# Minibinder edits against phosphoribosylglycinamide formyltransferase

The target is phosphoribosylglycinamide formyltransferase.

Target sequence: MKKIRLAIFASGTGSNALNIIQYFKTSDVVEIGFVLSNKQDAKIVNAAREQGVEVVVVSNQEVEAAGKLVDLCRENAIDYIILAGFLRKIPEQLIGLYPDRIINIHPSLLPKYGGKGMYGANVHKAVLENKEKVSGITIHFVNTEFDKGEIIAQFQCVVDEGETLESLQHKIHLLEHANFPNVIKNTIVS

Starting binder: SRAEKYRKMADELAEITDDLERQYNFGNPKEALENFEKKLEEKFGKYSFVPIFKILIKRAKKEKQAYEELVDTMDALILFLREQQ

In silico complex, binder last:
């Protein structure tokens, strides 16, 4: 039986990408085709190779131009694209070829704290500044309006009195690791 | 050790470069560049590469191509530091 093939796009440390690689390592139904990074210096590059996964490094210009990404995904029979800390917008040409097949994770309970300027620590700073009692993660499809694609799943954590930026970031990281790979599996194998 | 110093330096440069790219690509480009310059001066102000990057930042505030050159130059420095030893 043909396995569902994933490409994982990552720009940095790639802890979610490594977690996904490990989750599917013994899967009979899902395999990782390759990890793509726009940064030769990203820690994910060596880390994924150490797990036996092919890594492709592309330039920022190649991401923006789209053609190479399209060719790589076609040549590797990629069924789904997973964004795991990728620092570049996905070109519309690739989105058009992968409708409902590009999955991203956002560190808030969308639609709250989504949109322009709401990324990384800025999300958590805003959550703390607004004295929110709950935060979380949203896993969603990517369309031309990026953070406004259809929501697949959300997971919550409590924001304690006295919560710091570091402790909230840690809680969110734990939610991502506990849930992102399982949500991916349930979405693509259903 | 010298290798550990370079590794820590590369990690810190990579972190602030990642923040720049997130702010620039998904937020406000001018604010991203201003924040990046401030962080670069705060963490690395004593190093001779900083004045060079401040010139690149000034150009990047004017046009996107110069921003891409700034990021490419930062990535090259980070790679160089990680490859020492």
């Amino acid at each position: 039986m043909k396995k569902i093939r994933l490409a994982i796009f990552a720009s940095g440390t790639g802890s979610n990408a490594l977690n996904i690689i490990q989750y599917f390592k013994t899967s009979d139904v899902v395999e990782i085709g390759f990890v793509l990074s726009n940064k030769q210096d990203a820690k994910i590059v060596n880390a994924a190779r150490e797990q036996g996964v092919e890594v492709v490094v592309v330039s920022n210009q190649e991401v923006e131009a789209a053609g190479k990404l399209v060719d790589l995904c076609r040549e590797n029979a990629i069924d789904y694209i997973i964004l795991a800390g990728f620092l570049r917008k996905i070109p519309e040409q690739l989105i058009g070829l992968y409708p409902d097949r590009i999955i991203n994770i956002h560190p808030s309970l969308l639609p709250k704290y989504g949109g322009k300027g709401m990324y990384g620590a800025n999300v958590h700073k805003a959550v703390l500044e607004n004295k929110e009692k709950v935060s979380g993660i949203t896993i969603h499809f990517v369309n031309t309006e990026f953070d406004k694609g259809e929501i697949i799943a959300q997971f919550q954590c409590v924001v304690d009195e006295g919560e710091t930026l570091e402790s909230l970031q840690h809680k969110i990281h734990l939610l991502e690791h506990a849930n992102f790979p399982n949500v991916i599996k349930n979405t693509i194998v259903s | 050790s010298r290798a550990e110093k370079y590794r820590k330096m590369a990690d810190e440069l990579a972190e602030i470069t990642d923040d720049l790219e997130r702010q620039y690509n998904f937020g406000n480009p001018k604010e991203a560049l201003e924040n990046f310059e401030k962080k670069l001066e705060e963490k690395f102000g004593k190093y001779s590469f900083v004045p060079i990057f401040k010139i690149l930042i000034k150009r990047a505030k004017k046009e996107k191509q110069a921003y891409e050159e700034l990021v490419d130059t930062m990535d090259a420095l980070i790679l160089f530091l990680r490859e020492q030893q």

Every structure and outcome here is a computer model's prediction, not a laboratory measurement.

## Aspartate 72 to serine and arginine 82 to alanine

Predicted engagement of the target stays about the same in this mutant. Both edits sit in the binder's helix 4. Asp72 only grazes the target, whereas Arg82 makes a salt bridge and a backbone hydrogen bond with target Asp41 and rests against the like-charged Lys43. Neither replacement holds a steady contact, and binder Ile78 also leaves Asp41. Relief from repulsion may offset the lost bonds. The starting design remains the running best.

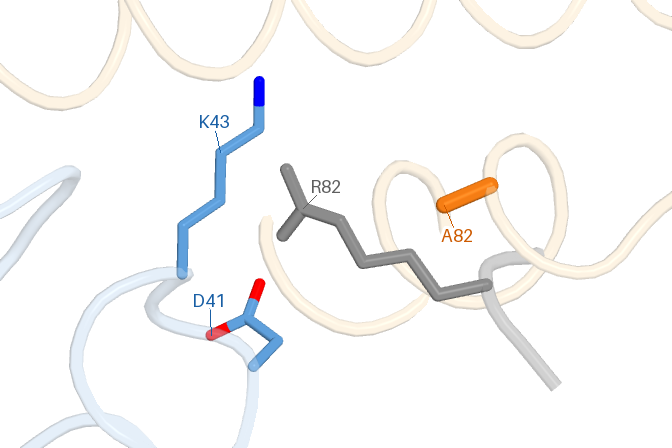
Arginine 82 to alanine beside target Asp41 and Lys43, with the old side chain gray, the new one orange and target residues blue. Each close-up shows one of several predicted models, with close polar atoms joined by dashes; the text goes by what most predictions agree on, which may be fewer bonds.

## Glutamine 23 to glutamate and asparagine 25 to leucine

Bearing these edits, the binder is predicted to hold the target less strongly. In helix 1, Gln23 brushes target Asn122, and Asn25 hydrogen-bonds to the backbone of target Leu87. The mutant has no reliable pose. A leucine side chain cannot make that bond, a plausible cost, though the new charge at 23 may also matter. Neither edit is kept.

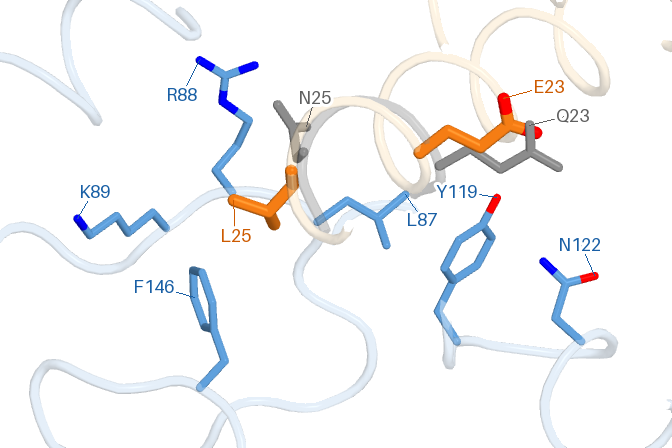
Asparagine 25 to leucine and glutamine 23 to glutamate, with target Leu87, Lys89 and Asn122.

## Phenylalanine 26 to leucine

With this edit, the modelled complex seems more loosely bound. Phe26, in helix 1, lies against target Leu87, Arg88, Lys89, Tyr119 and Phe146, and its backbone bonds to that of Gly117. With leucine, the model cannot place the binder confidently. Hydrophobicity alone appears insufficient where a broad, flat ring reaches so many neighbors. Phe26 stays.

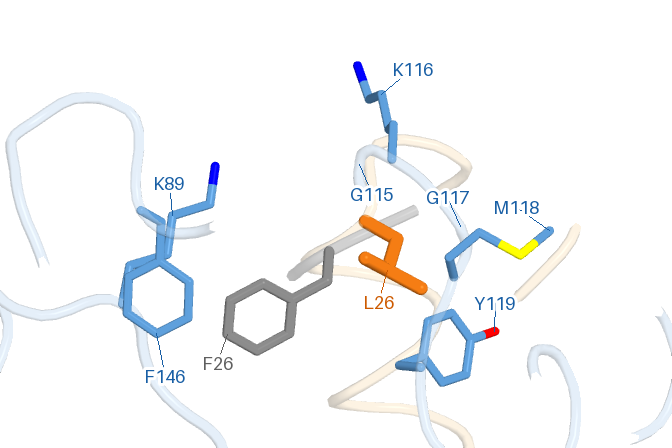
Phenylalanine 26 to leucine, overlaid on the earlier pose near target Lys89, Gly117, Tyr119 and Phe146.

## Valine 71 to threonine and arginine 82 to histidine

This mutant is predicted to engage the target less strongly than the running best, and its pose is uncertain. In helix 4, Val71 only skims target Lys39 and Asn60. Histidine is shorter than Arg82 and mostly neutral, so it is a poor salt-bridge partner for target Asp41. Yet the mutant with alanine there holds level, so losing arginine is an incomplete explanation. Both edits are dropped.

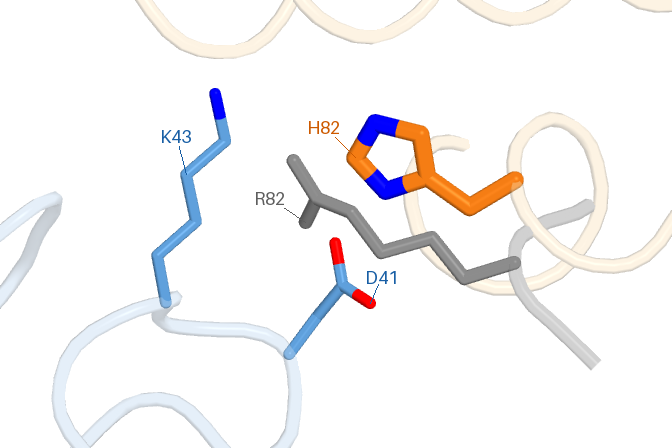
Arginine 82 to histidine, with target Asp41 and Lys43.

## Glutamine 23 to leucine

In predicted binding, this mutant is little different from the running best. The helix 1 side chain trades a glancing contact with target Asn122 for packing against Gly117. This position seems peripheral enough to accept either an amide or a hydrophobic group. The running best is unchanged.

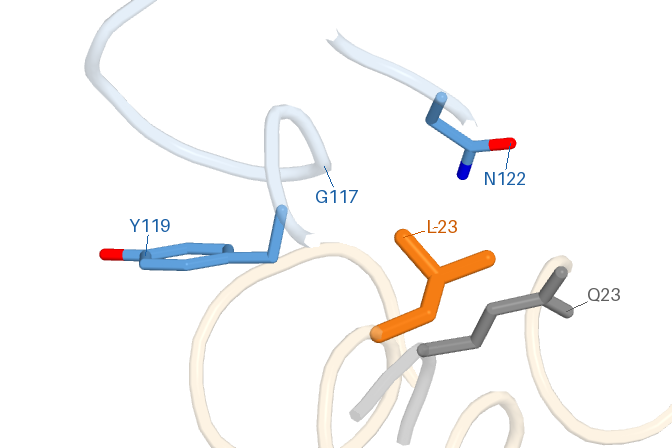
Glutamine 23 to leucine, with target Gly117, Tyr119 and Asn122.

## Isoleucine 78 to lysine

In the modelled complex, this mutant binds far more favorably than the running best. Both side chains rest against target Asp41 from helix 4. Lysine's positive charge may suit that acidic neighbor, but no salt bridge appears. It also approaches the like-charged target Lys39, and binder Phe26 loses its backbone bond to target Gly117, so the contacts do not explain so large a gain. The mutant becomes the running best, carrying Lys78 forward.

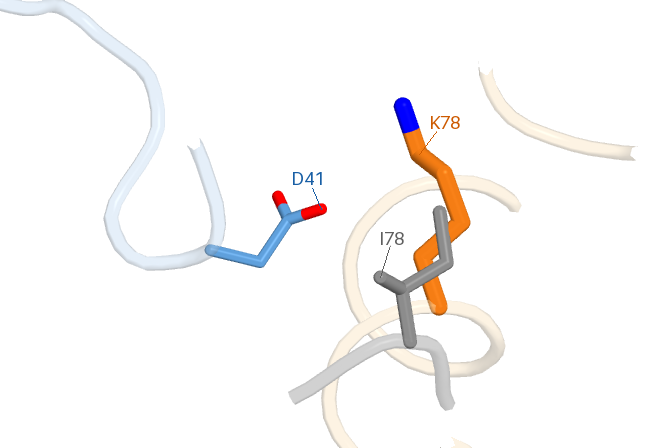
Isoleucine 78 to lysine, with target Asp41.

## Leucine 79 to tyrosine

Predicted engagement wanes with this edit. Leu79, in helix 4, leans on target Asp41. Tyrosine reaches Gln40 as well, and the backbone bond between binder Phe26 and target Gly117 returns. These added contacts leave the decline unexplained, and show that touching more of the target need not help. Leu79 stays.

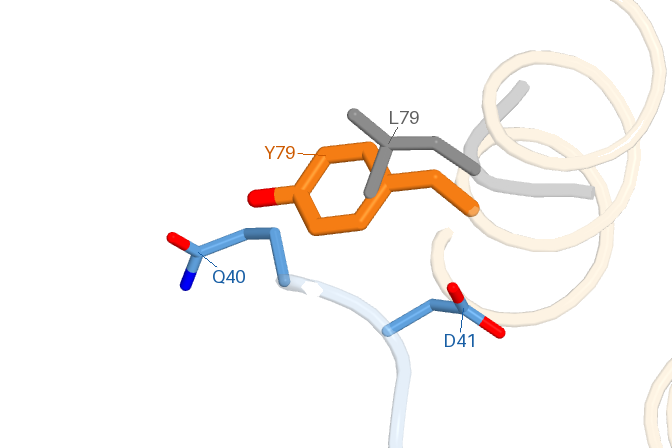
Leucine 79 to tyrosine, with target Gln40 and Asp41.

## Glutamate 21 to lysine and phenylalanine 26 to tyrosine

Bearing this pair, the binder is expected to bind much less strongly, and it has no dependable pose. In the running best, Glu21 of helix 1 forms salt bridges with target Lys39 and Arg88 and touches Leu87. Lysine would turn that attraction into repulsion, while tyrosine adds a hydroxyl to the closely surrounded ring at 26. Either could be responsible, and neither is kept.

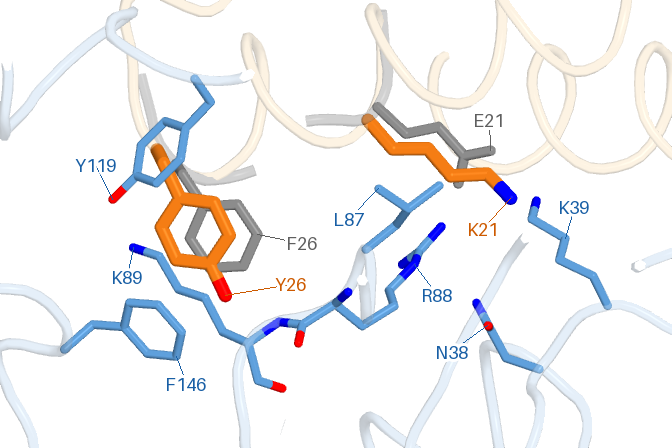
Phenylalanine 26 to tyrosine and glutamate 21 to lysine, overlaid on the earlier pose near target Lys39, Arg88 and Phe146.

## Phenylalanine 26 to valine

With valine here, the predicted complex seems far looser, and the binder's placement is uncertain. This short, branched side chain probably cannot span the surface that Phe26 covers, from target Leu87 to Phe146. As with leucine, a smaller aliphatic group fails to replace the ring. Phe26 is retained.

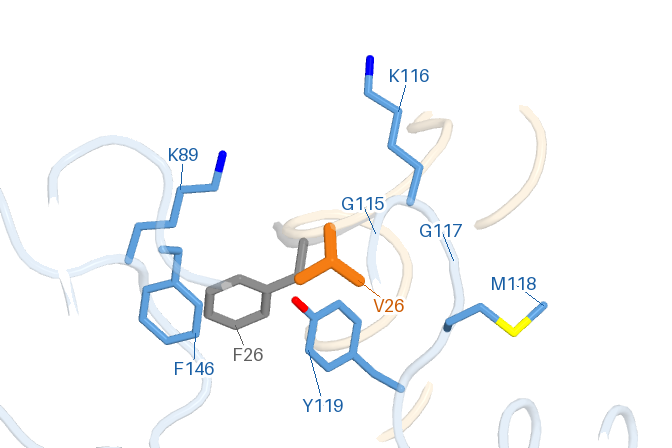
Phenylalanine 26 to valine, overlaid on the earlier pose near target Lys89, Tyr119 and Phe146.

## Glutamate 21 to aspartate and aspartate 75 to asparagine

The model has this mutant engaging much less strongly than the running best, with no settled pose. Glu21 in helix 1 and Asp75 in helix 4 both form salt bridges with target Lys39. One edit shortens an acid and the other neutralizes one, so together they may undo the pairing around that lysine. Their separate costs are unknown, and both are discarded.

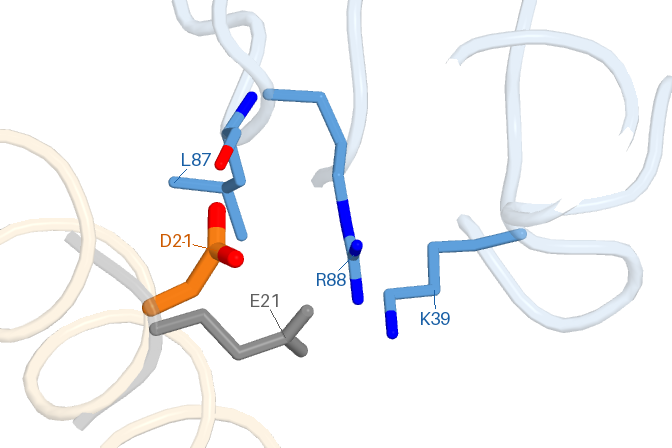
Glutamate 21 to aspartate, overlaid on the earlier pose near target Lys39, Leu87 and Arg88.

## Aspartate 19 to glutamate and arginine 22 to tyrosine

This mutant is a stronger predicted binder than the running best. In helix 1, Asp19 has no steady contact, while the longer Glu19 reaches target Tyr119 and hydrogen-bonds to Asn122. Tyr22 keeps arginine's contacts with target Leu87 and Tyr119 and adds Gly117 and Met118.

Nearby, binder Asp18 gains target Tyr119, and binder Gln23 gains target Gly117. Phe26 releases target Leu87 and Tyr119 but regains its backbone bond to Gly117. Fuller coverage of this loop probably helps, although neither edit can be credited alone. Both join Lys78 in the new running best.

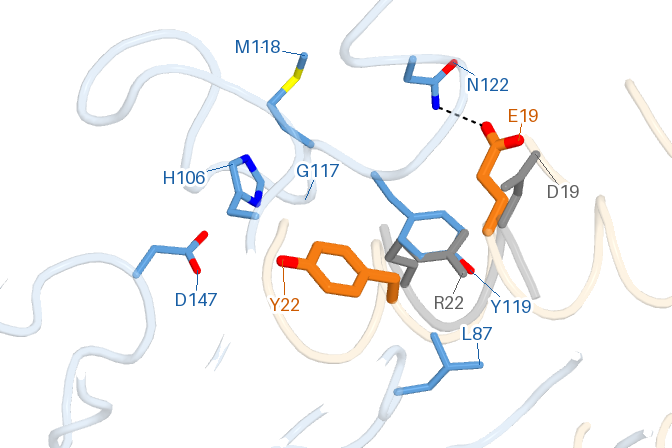
Arginine 22 to tyrosine and aspartate 19 to glutamate, with target Leu87, Gly117, Met118, Tyr119 and Asn122.

## Phenylalanine 26 to tyrosine and lysine 78 to proline

The modelled mutant binds far less favorably than the running best and finds no convincing pose. Proline removes the lysine lying against target Asp41 and, lacking a backbone amide hydrogen, may distort helix 4. Tyrosine alters the ring that now meets target Arg88, Lys89 and Phe146. The two effects cannot be separated, and neither edit is kept.

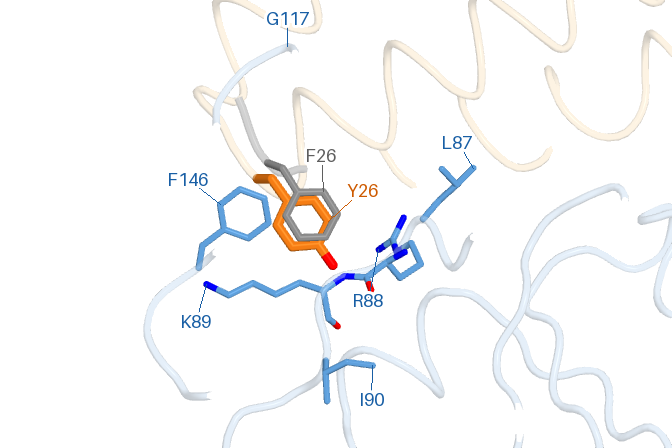
Phenylalanine 26 to tyrosine, with target Arg88, Lys89, Gly117 and Phe146.

## Tyrosine 67 to serine

Computed engagement weakens in this mutant. Tyr67, in helix 4, only grazes target Arg88, and serine makes no lasting contact. Binder Glu21 gains packing against Arg88, and binder Lys39 no longer sits near the like-charged target Lys125. However, binder Asn25 loses its hydrogen bond to the backbone of target Leu87. The ring may therefore help indirectly, by positioning the interface. Tyr67 stays.

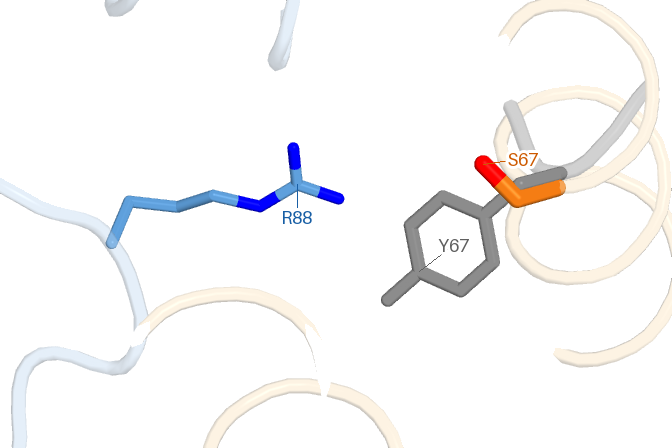
Tyrosine 67 to serine, with target Arg88.

## Aspartate 75 to glutamine

Bearing this edit, the binder is predicted to bind much less strongly. From helix 4, glutamine touches target Lys39 and Asp41 but gives up the salt bridge to Lys39. Binder Phe26 also loses its backbone bond to target Gly117, and binder Arg82 its packing on Asp41. The negative charge seems worth more than any repulsion it meets from Asp41, which also fits the earlier mutant containing Asn75. Asp75 stays.

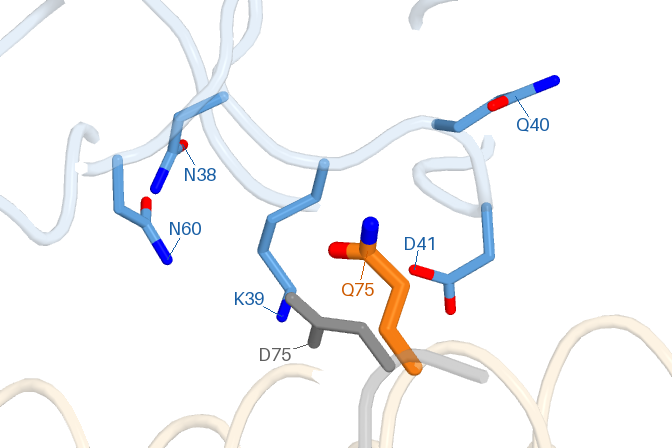
Aspartate 75 to glutamine, with target Lys39, Gln40 and Asp41.

## Glutamate 21 to arginine and phenylalanine 26 to valine

With these helix 1 edits, the modelled complex seems far more loosely bound, and its pose is unreliable. Arginine would face the positive target Lys39 and Arg88 that Glu21 pairs with. Valine at 26 is already costly alone, so this mutant says little about the charge reversal itself. Both edits are dropped.

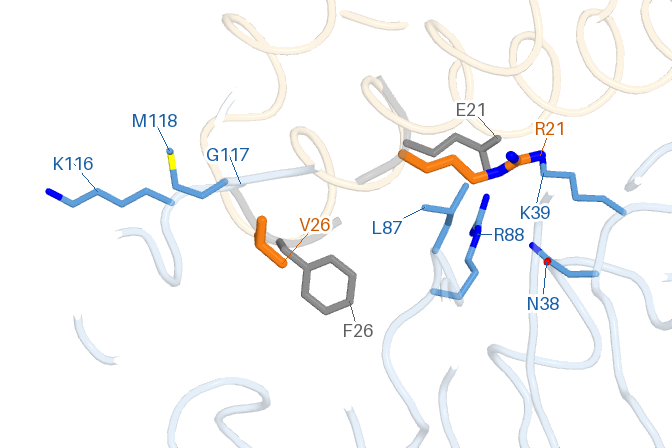
Phenylalanine 26 to valine and glutamate 21 to arginine, overlaid on the earlier pose near target Lys39, Arg88 and Gly117.

## Aspartate 11 to arginine and phenylalanine 26 to tyrosine

This mutant is predicted to engage much less strongly than the running best. In helix 1, Arg11 forfeits aspartate's salt bridge with target Lys43 and finds no steady partner. Tyr26 still touches target Lys89 and hydrogen-bonds to the backbones of Arg88 and Lys89, but loses packing on Arg88 and Phe146 and the bond to Gly117. Binder Tyr22 also leaves Gly117. The new bonds apparently do not repay these losses, and neither edit is kept.

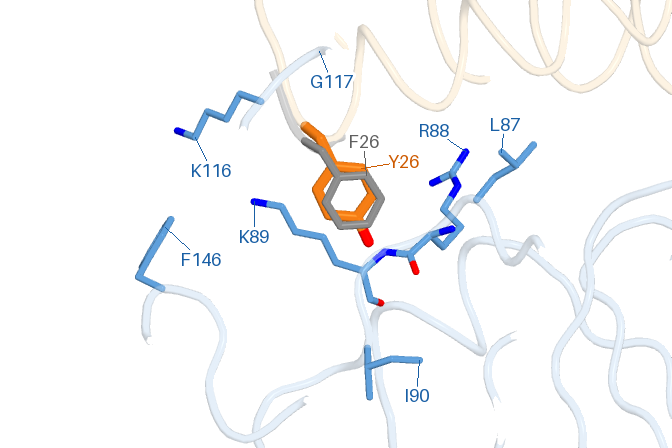
Phenylalanine 26 to tyrosine, with target Arg88, Lys89, Gly117 and Phe146.

## The overall best design

The best design carries isoleucine 78 to lysine, aspartate 19 to glutamate and arginine 22 to tyrosine. Its predicted binding is far better than the starting design's, and its interface is modelled with confidence.

Final binder: SRAEKYRKMADELAEITDELEYQYNFGNPKEALENFEKKLEEKFGKYSFVPIFKILIKRAKKEKQAYEELVDTMDALKLFLREQQ

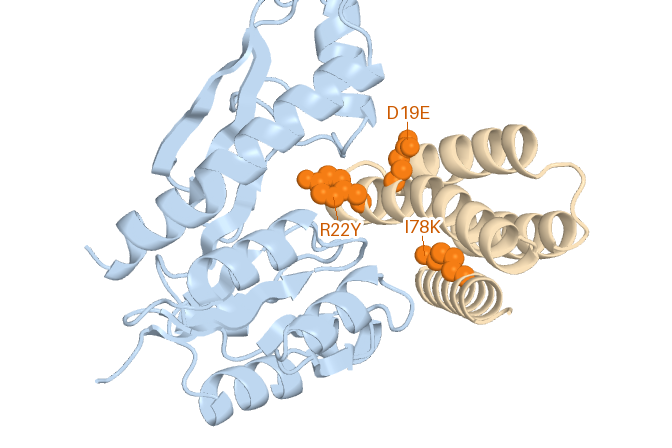
The whole final complex, with the target pale blue, the binder pale orange and the side chains at 19, 22 and 78 as orange spheres.

## What the target wants

On binder helix 1, the predictions favor aromatic side chains against the target loops spanning Leu87 to Lys89 and Gly117 to Tyr119. Phenylalanine is preferred at 26, where leucine and valine each fare worse, and every mutant with tyrosine there declines, though always alongside another edit. Tyr22 and Glu19 help as a pair, and Asn25 supplies a hydrogen bond to the target backbone.

The predictions also favor acids facing the target's basic residues: binder Asp75 at Lys39, Glu21 at Lys39 and Arg88, and Asp11 at Lys43. Only Asp75 is tested alone, but neutralizing, shortening or reversing these acids always accompanies a large predicted loss.

Beside target Asp41, the predictions prefer lysine to isoleucine at binder position 78 and leucine to tyrosine at 79. They also discourage trimming binder Tyr67 to serine, despite its slight contact. Binder position 23 tolerates leucine, and Ser72 with Ala82 is tolerated as a pair, but neither change brings a predicted gain.